The target was Immunity protein 50 from Gammaproteobacteria: MWYEFATNRKMIDSMFPLGFELGKPELSSILIAGSDVKISLNCNKIPESYPKKWMEKEFNAIHVVIDFGHIVNLKYNGAGLGWIDDFFISGSGLDSEKSIKLITDTFEIECICKYLTIRNVEAYEDVRW

The starting design was a 63-residue minibinder: GLKEELKFYEDDGIKYLVAIITAKEGEERDVMELIDELMEKYNSKLVGVYLDDGVYEAEFEIN

Structure prediction before any mutation:
Amino acid sequence: MWYEFATNRKMIDSMFPLGFELGKPELSSILIAGSDVKISLNCNKIPESYPKKWMEKEFNAIHVVIDFGHIVNLKYNGAGLGWIDDFFISGSGLDSEKSIKLITDTFEIECICKYLTIRNVEAYEDVRW
Amino acid sequence: GLKEELKFYEDDGIKYLVAIITAKEGEERDVMELIDELMEKYNSKLVGVYLDDGVYEAEFEIN
């Protein structure tokens, strides 16, 4: 599970009790600020449990913001955004370093961080299909 | 720190606790610990946790 050692894992477990596989998400933004790297993903997934207010609108996907906090090492090569070909997160504990690798057809990021945190999960309507 | 509001209610004979927890970036572990503390304090089980713009809503069923 990519989120096994997320600081707020309970929230993901609640929304996805059978597990949350990212599949082939679309990378919509990368923000490198301070000692953090934040990525935004559009995931074509519907949680099994979600906030009641989501029922007030149409949605077919979710927008997820992932924060790789306290970056120890960062390598970034290429340019562009798009569909993720490979996305791997590994680690051994909440306070242990996590190794991240993310690859699209136009760029890659490799980084090591201390903290993995989900900053946002919101309903999203992808009108492209 | 965390700001929390607890609401207790009963529906169809079942008792519930809803905790509205406002947190800043970096307080996520504190929120998870508070949820664990609430489960123990009220002898309850967690029904759901949701996050919206820094506000967690946690719902518990009290035994």

Structures and outcomes alike were computed, not measured, and reflect how a structure prediction model judged each variant's interface.

The starting binder met the target mainly through helix 1 and strand 3. On the helix, E28, R29 and D36 formed salt bridges with target R119, D95 and K10, respectively, while M32 lay against target N8 and K10. Binder E25, in the preceding loop, paired with target K38. On the strand, V49 and L51 touched target M11, Y50 rested on target M15, S49, Y50 and P51, and D52 paired with target K53.

Each candidate was made from, and compared with, the baseline: the best design up to that point.

## Candidate 1

E28N/L46F/D52L was predicted to destabilize the complex greatly. Binder E28 and D52 had formed salt bridges with target R119 and K53, whereas L46, on strand 3, had only grazed target K10. Losing two charge pairs may have been costly, but the model could not place this binder reliably, and the three effects could not be separated.

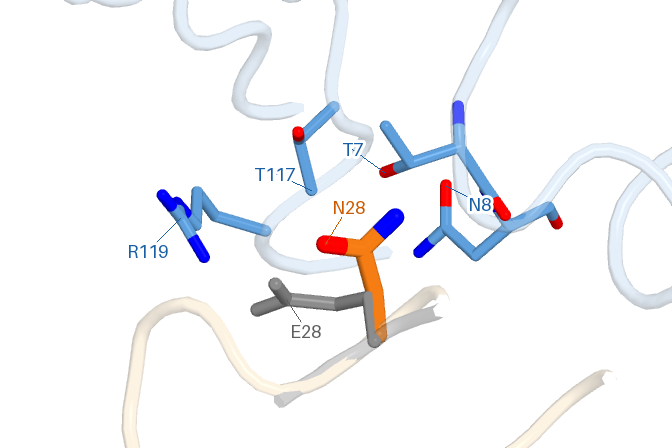
E28N overlaid on the baseline pose, with the old side chain gray, the new one orange, and target T7, N8, T117 and R119 blue. Each close-up shows one of several predicted models, with close polar atoms joined by dashes; only those that persist from model to model count as bonds in the text.

## Candidate 2

D36N, on helix 1, brought a large predicted loss of stability. The aspartate had paired with target K10, and asparagine keeps nearly the same shape without the charge. That points to the salt bridge as important, although no dependable pose was available to confirm it.

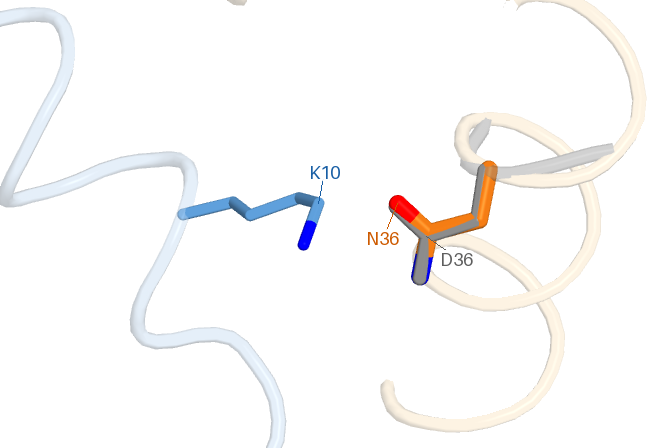
D36N overlaid on the baseline pose beside target K10.

## Candidate 3

With M32Y, the complex was predicted to be less stable. The flexible methionine on helix 1 had lain against target N8 and K10. A rigid, wider ring may fit that surface poorly, though the tyrosine's placement was uncertain.

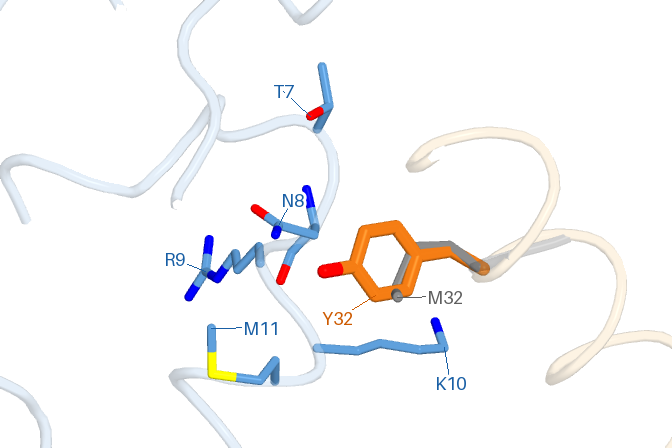
M32Y overlaid on the baseline pose, with target T7 through M11.

## Candidate 4

R29M was predicted to destabilize the complex. Methionine retains much of arginine's length but cannot replace the salt bridge from helix 1 to target D95. The missing charge was a plausible cause, inferred from the baseline because the candidate had no reliable pose.

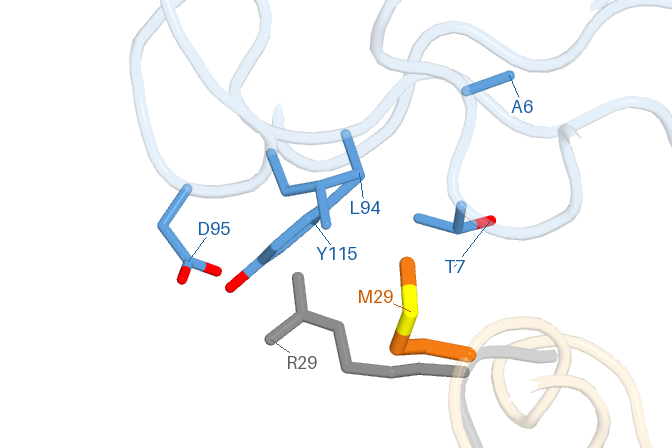
R29M overlaid on the baseline pose near target T7, L94 and D95.

## Candidate 5

For E28L, the model predicted strong destabilization. Binder E28 had touched target N8 and T117 and paired with R119, and leucine could offer only nonpolar contact. The pose was unresolved, but this result and candidate 1 were both consistent with a need for the acid.

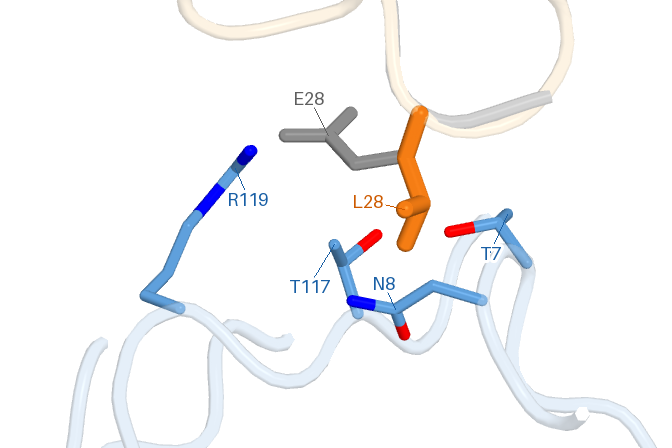
E28L overlaid on the baseline pose near target N8, T117 and R119.

## Candidate 6

Together, G26D/R29I/M32Y were predicted to destabilize the complex severely. Binder G26, in a loop, had made only marginal contact with target R119. The other edits removed the bridge to target D95 and repeated the tyrosine beside target N8 and K10. The penalties seen in candidates 3 and 4 may have combined, but there was no trustworthy structure to inspect.

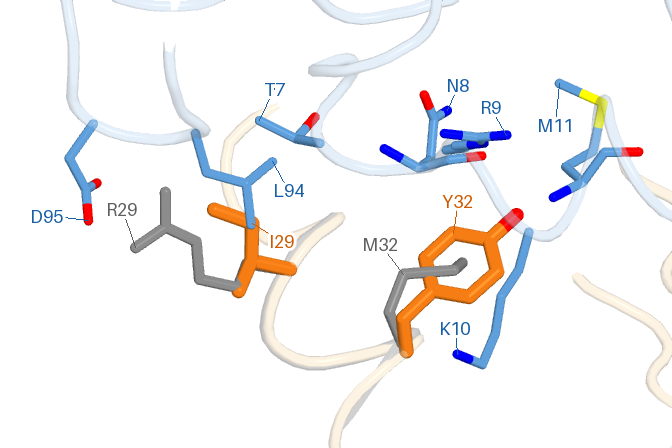
M32Y and R29I overlaid on the baseline pose near target N8, K10 and D95.

## Candidate 7

D53Y lowered the predicted stability of the complex. This binder loop residue had no persistent target contact, and the candidate could not be positioned with confidence, so the contacts did not explain the loss.

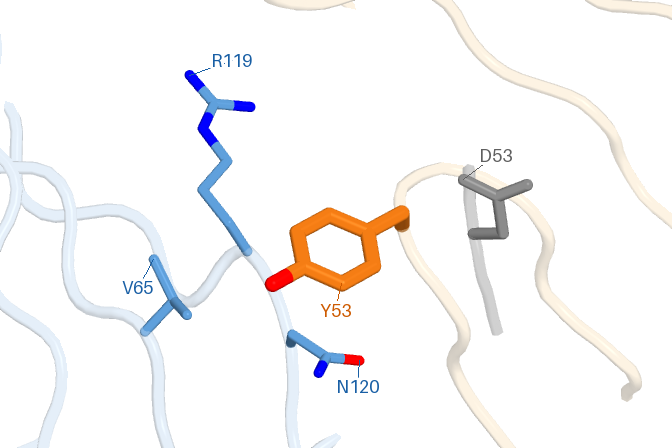
D53Y with target V65, R119 and N120.

## Candidate 8

Y50W left predicted stability essentially unchanged. On strand 3, tryptophan kept the tyrosine's contacts with target M15, Y50 and P51 but lost those with S49, including a hydrogen bond. Elsewhere, binder L51 reached target R119, and binder E28 traded target N8 for T7. Gains and losses may have balanced, and the starting design remained the baseline.

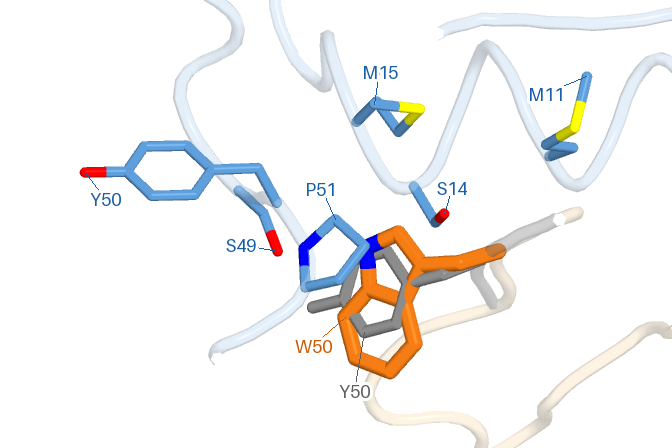
Y50W with target M15, S49, Y50 and P51.

## Candidate 9

The charge reversal D52K was predicted to stabilize the complex greatly. The aspartate on strand 3 had formed a salt bridge with target K53. The lysine instead lay against target E122, and the binder shifted on the target. Binder Y16, E28 and D36 gained packing against target K52, T7 and K10, respectively. In exchange, binder I35 drew away from target K10, binder Y50 left target M15, and the backbone hydrogen bond between binder V49 and target S14 disappeared.

The benefit may have come from this overall rearrangement, since the lysine made no salt bridge of its own. D52K was carried forward.

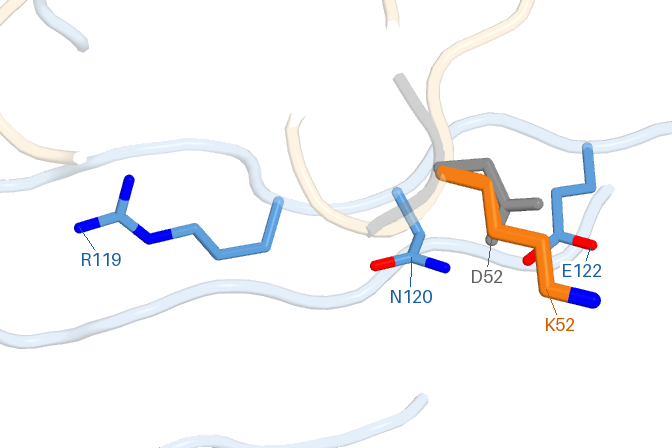
D52K near target R119, N120 and E122, with the old binder overlaid on the new pose.

## Candidate 10

M32F caused a steep fall in predicted stability. Binder M32 had still rested against target N8 and K10 after the shift, and its replacement gave no reliable pose. Both aromatic residues tried here fared poorly, suggesting that the ring itself, with or without a hydroxyl, was the problem.

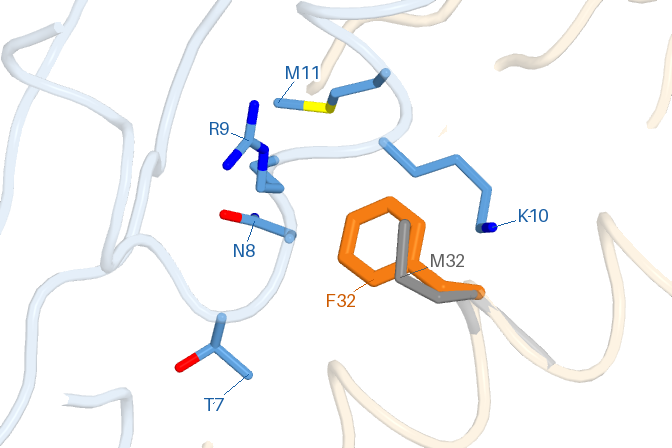
M32F overlaid on the baseline pose, with target T7 through M11.

## Candidate 11

V47L was predicted to destabilize the complex strongly. On strand 3, the valine had touched target Y50 and made a backbone hydrogen bond with target S49. Leucine is longer and less inclined to form strands, so it may have disturbed that close approach, though its placement was uncertain.

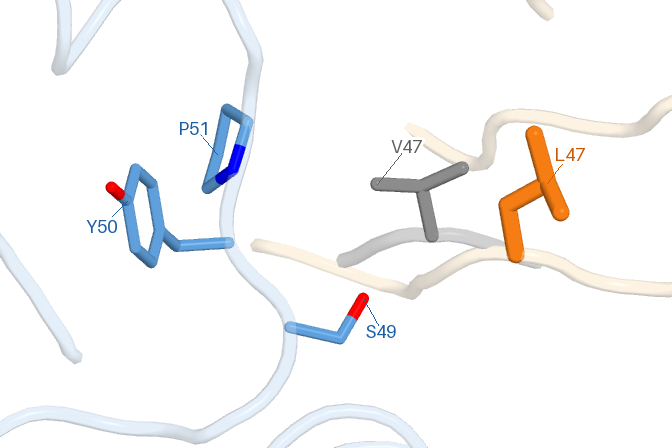
V47L with target S49, Y50 and P51.

## Candidate 12

With V47I, the predicted destabilization was again large. Isoleucine only brushed target M15, P51, K53 and W54, without valine's contacts to target S49 and Y50, and binder E28 lost target T7. Because isoleucine keeps valine's branching near the backbone, extra bulk was the simpler explanation for both results at this position.

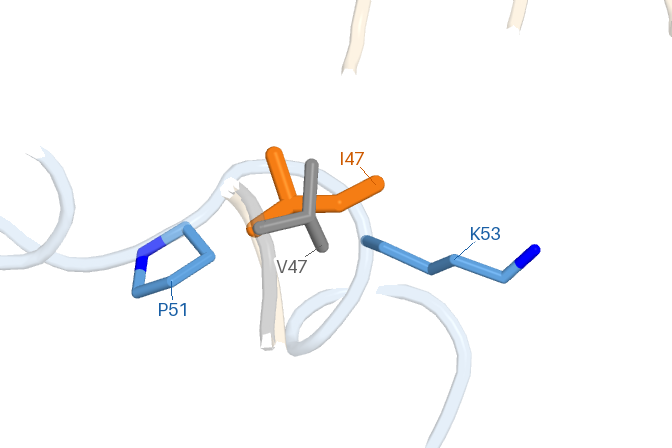
V47I near target P51 and K53, with the old binder overlaid on the new pose.

## Candidate 13

Y50D was predicted to stabilize the complex. In the shifted pose, the binder's tyrosine had leaned on target W54 and E122. Aspartate formed a salt bridge with target K53 and a hydrogen bond with W54, whose amine and indole NH are natural partners for a carboxylate.

Binder D53 also gained a backbone-to-backbone hydrogen bond with target R119, and binder E57 reached target K53. These gains apparently outweighed the contacts lost between binder E28 and target T7 and between binder V47 and target Y50. The baseline became D52K/Y50D.

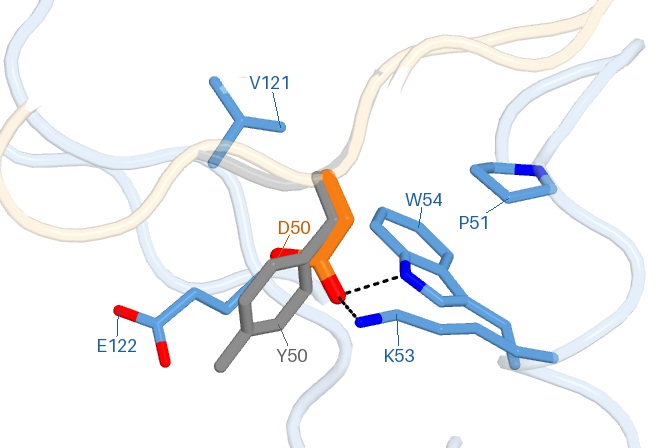
Y50D with target K53, W54 and E122.

## Candidate 14

L51V made the modelled complex less stable. The leucine on strand 3 had nestled against target M11, I118, R119 and N120, its backbone hydrogen-bonded to that of V121. Valine kept the bond and added packing on V121 but no longer reached I118, and binder D53 lost its bond to target R119. The shorter side chain probably filled the site less well.

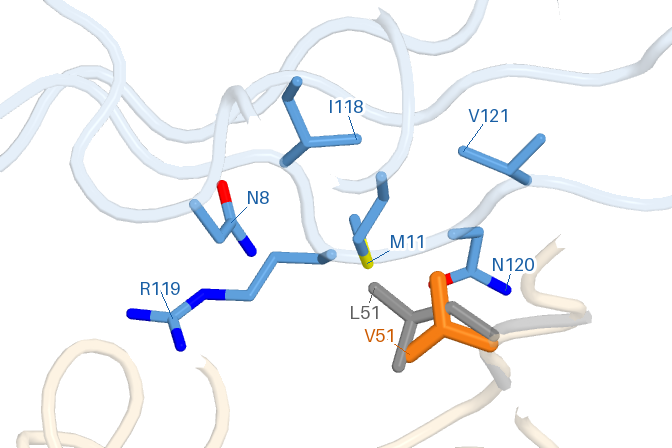
L51V with target M11 and I118 through V121.

## Candidate 15

The model predicted that E28M would destabilize the complex. Methionine touched target T7 and T117 but gave up N8 and the salt bridge to R119. Binder E25 and D53 also lost contacts with that arginine. As with asparagine and leucine, a neutral residue seemed unable to stand in for the glutamate, which may help hold target R119 in place.

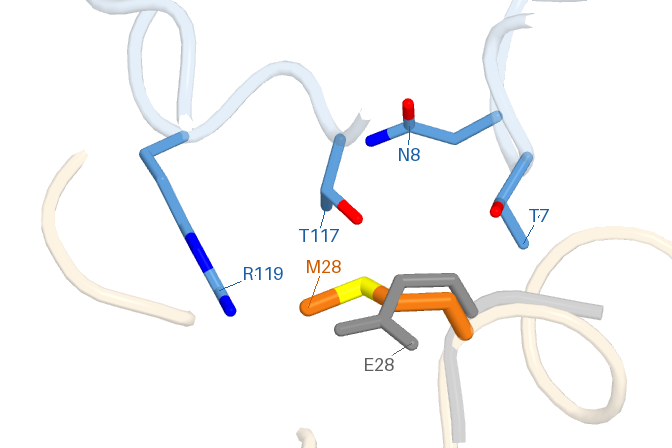
E28M with target T7, N8, T117 and R119.

## Candidate 16

E25P/D36E/L51F was predicted to leave the complex far less stable. Proline in the binder loop kept little of E25's contact with target R119. Binder E36 preserved the salt bridge to target K10 but not the packing, while F51 retained leucine's contacts and added packing on target V121.

Despite further new packing on target M11 and W54, hydrogen bonds from binder D53 to target R119 and binder Y56 to target N8 were lost. Added contact may not have offset the lost polar interactions, but no single edit could be blamed.

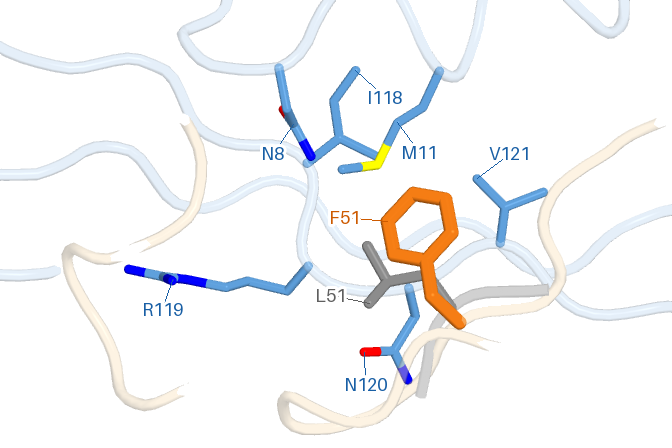
L51F with target N8, M11 and I118 through V121.

## Candidate 17

A large predicted destabilization followed D50T/L51M/D53T. Binder T50 kept the hydrogen bond to target W54 but could not form the salt bridge with K53. Binder M51 reproduced leucine's contacts, and T53 lost the backbone bond to target R119. Binder Y56 lost its bond to target N8 as well.

A new salt bridge between binder K52 and target E122 did not compensate. Removing the charge at binder position 50 was one plausible cause, although it was not tested alone here.

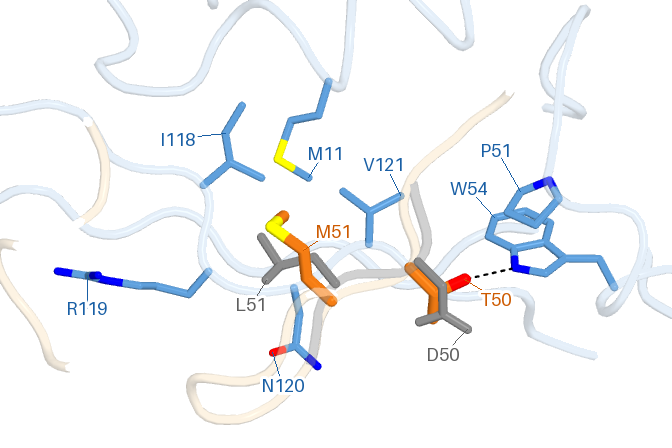
L51M and D50T with target M11, W54 and I118 through V121.

## Candidate 18

I35W/E57D/E59D was predicted to stabilize the complex. On helix 1, I35 had scarcely reached target K10, whereas tryptophan settled against the nonpolar side chain of target M11. On strand 4, D57 preserved the salt bridge to target K53. Nearby, D59 kept the hydrogen bond to the backbone of target K52 while moving its packing to target P51.

Binder D11, E28 and D50 gained packing on target K52, T7 and W54, respectively, and binder D36 lost its packing on K10. Better coverage of target M11 and a closer fit of the shorter acids could each have helped, but neither was isolated. All three edits entered the baseline.

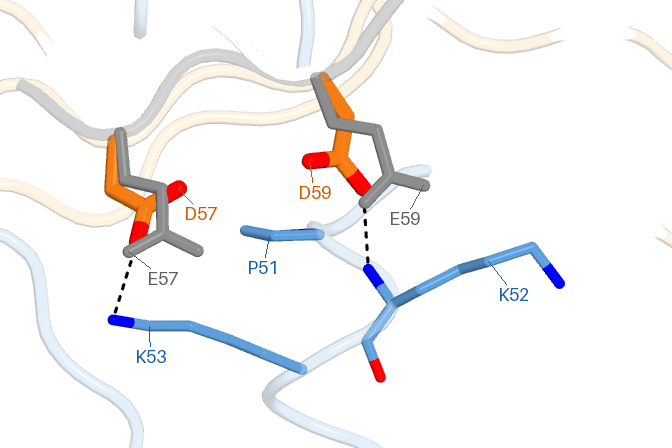
E59D and E57D with target P51, K52 and K53.

## Candidate 19

K52T was predicted to be neutral for the complex, and the baseline was kept. Threonine touched target E122 as lysine had. Binder D53 gained a hydrogen bond to target N120, while binder D50 lost its salt bridge to target K53. A positive charge at binder position 52 therefore seemed dispensable, and D52K may have helped chiefly by removing the aspartate.

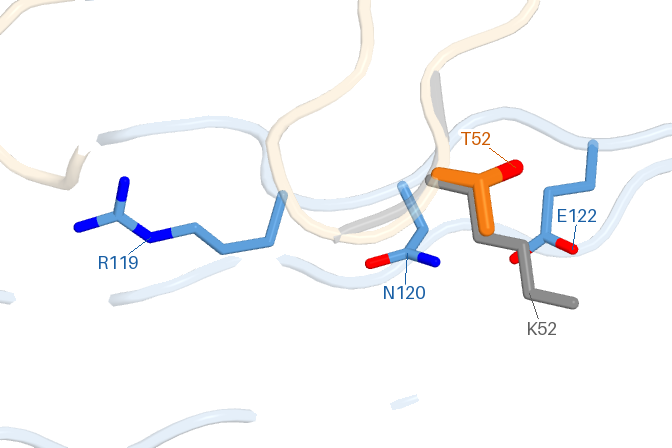
K52T with target R119, N120 and E122.

## The final design

The best design was candidate 18, which carried I35W/Y50D/D52K/E57D/E59D. Its interface was modelled with confidence, and its complex was predicted to be far more stable than the starting one.

Its sequence was: GLKEELKFYEDDGIKYLVAIITAKEGEERDVMELWDELMEKYNSKLVGVDLKDGVYDADFEIN

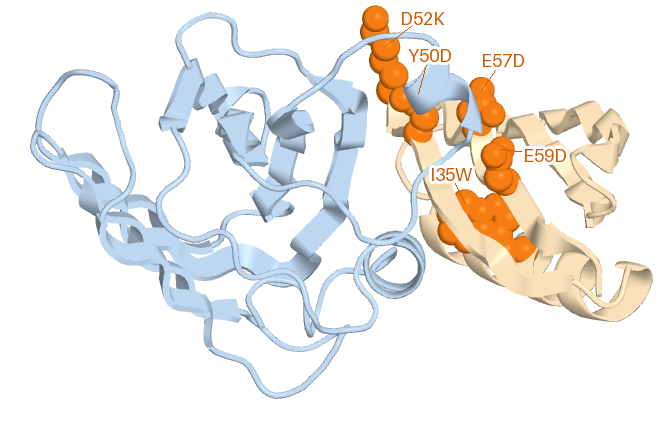
The final complex, with the target pale blue, the binder pale orange and side chains that differ from the start as orange spheres.

On binder helix 1, the predictions favored complementary charges: E28 for target R119, R29 for target D95 and D36 for target K10. Among them sat a flexible M32 against target N8 and K10. Tryptophan at position 35 covered target M11, though it was tested only with other edits.

On strand 3, they favored a compact valine at position 47, an aspartate at 50 facing target K53 and W54, and a leucine at 51 reaching target M11 and I118, with its backbone bonded to V121. Position 52, beside target E122, accepted lysine or threonine. Binder D11, D57 and D59 completed an acidic surface around target K52 and K53, although their individual contributions remained unknown.

The predictions argued against neutralizing the three interface charges on helix 1, placing an aromatic ring at binder position 32 or 53, enlarging V47, shortening L51 or keeping aspartate at position 52.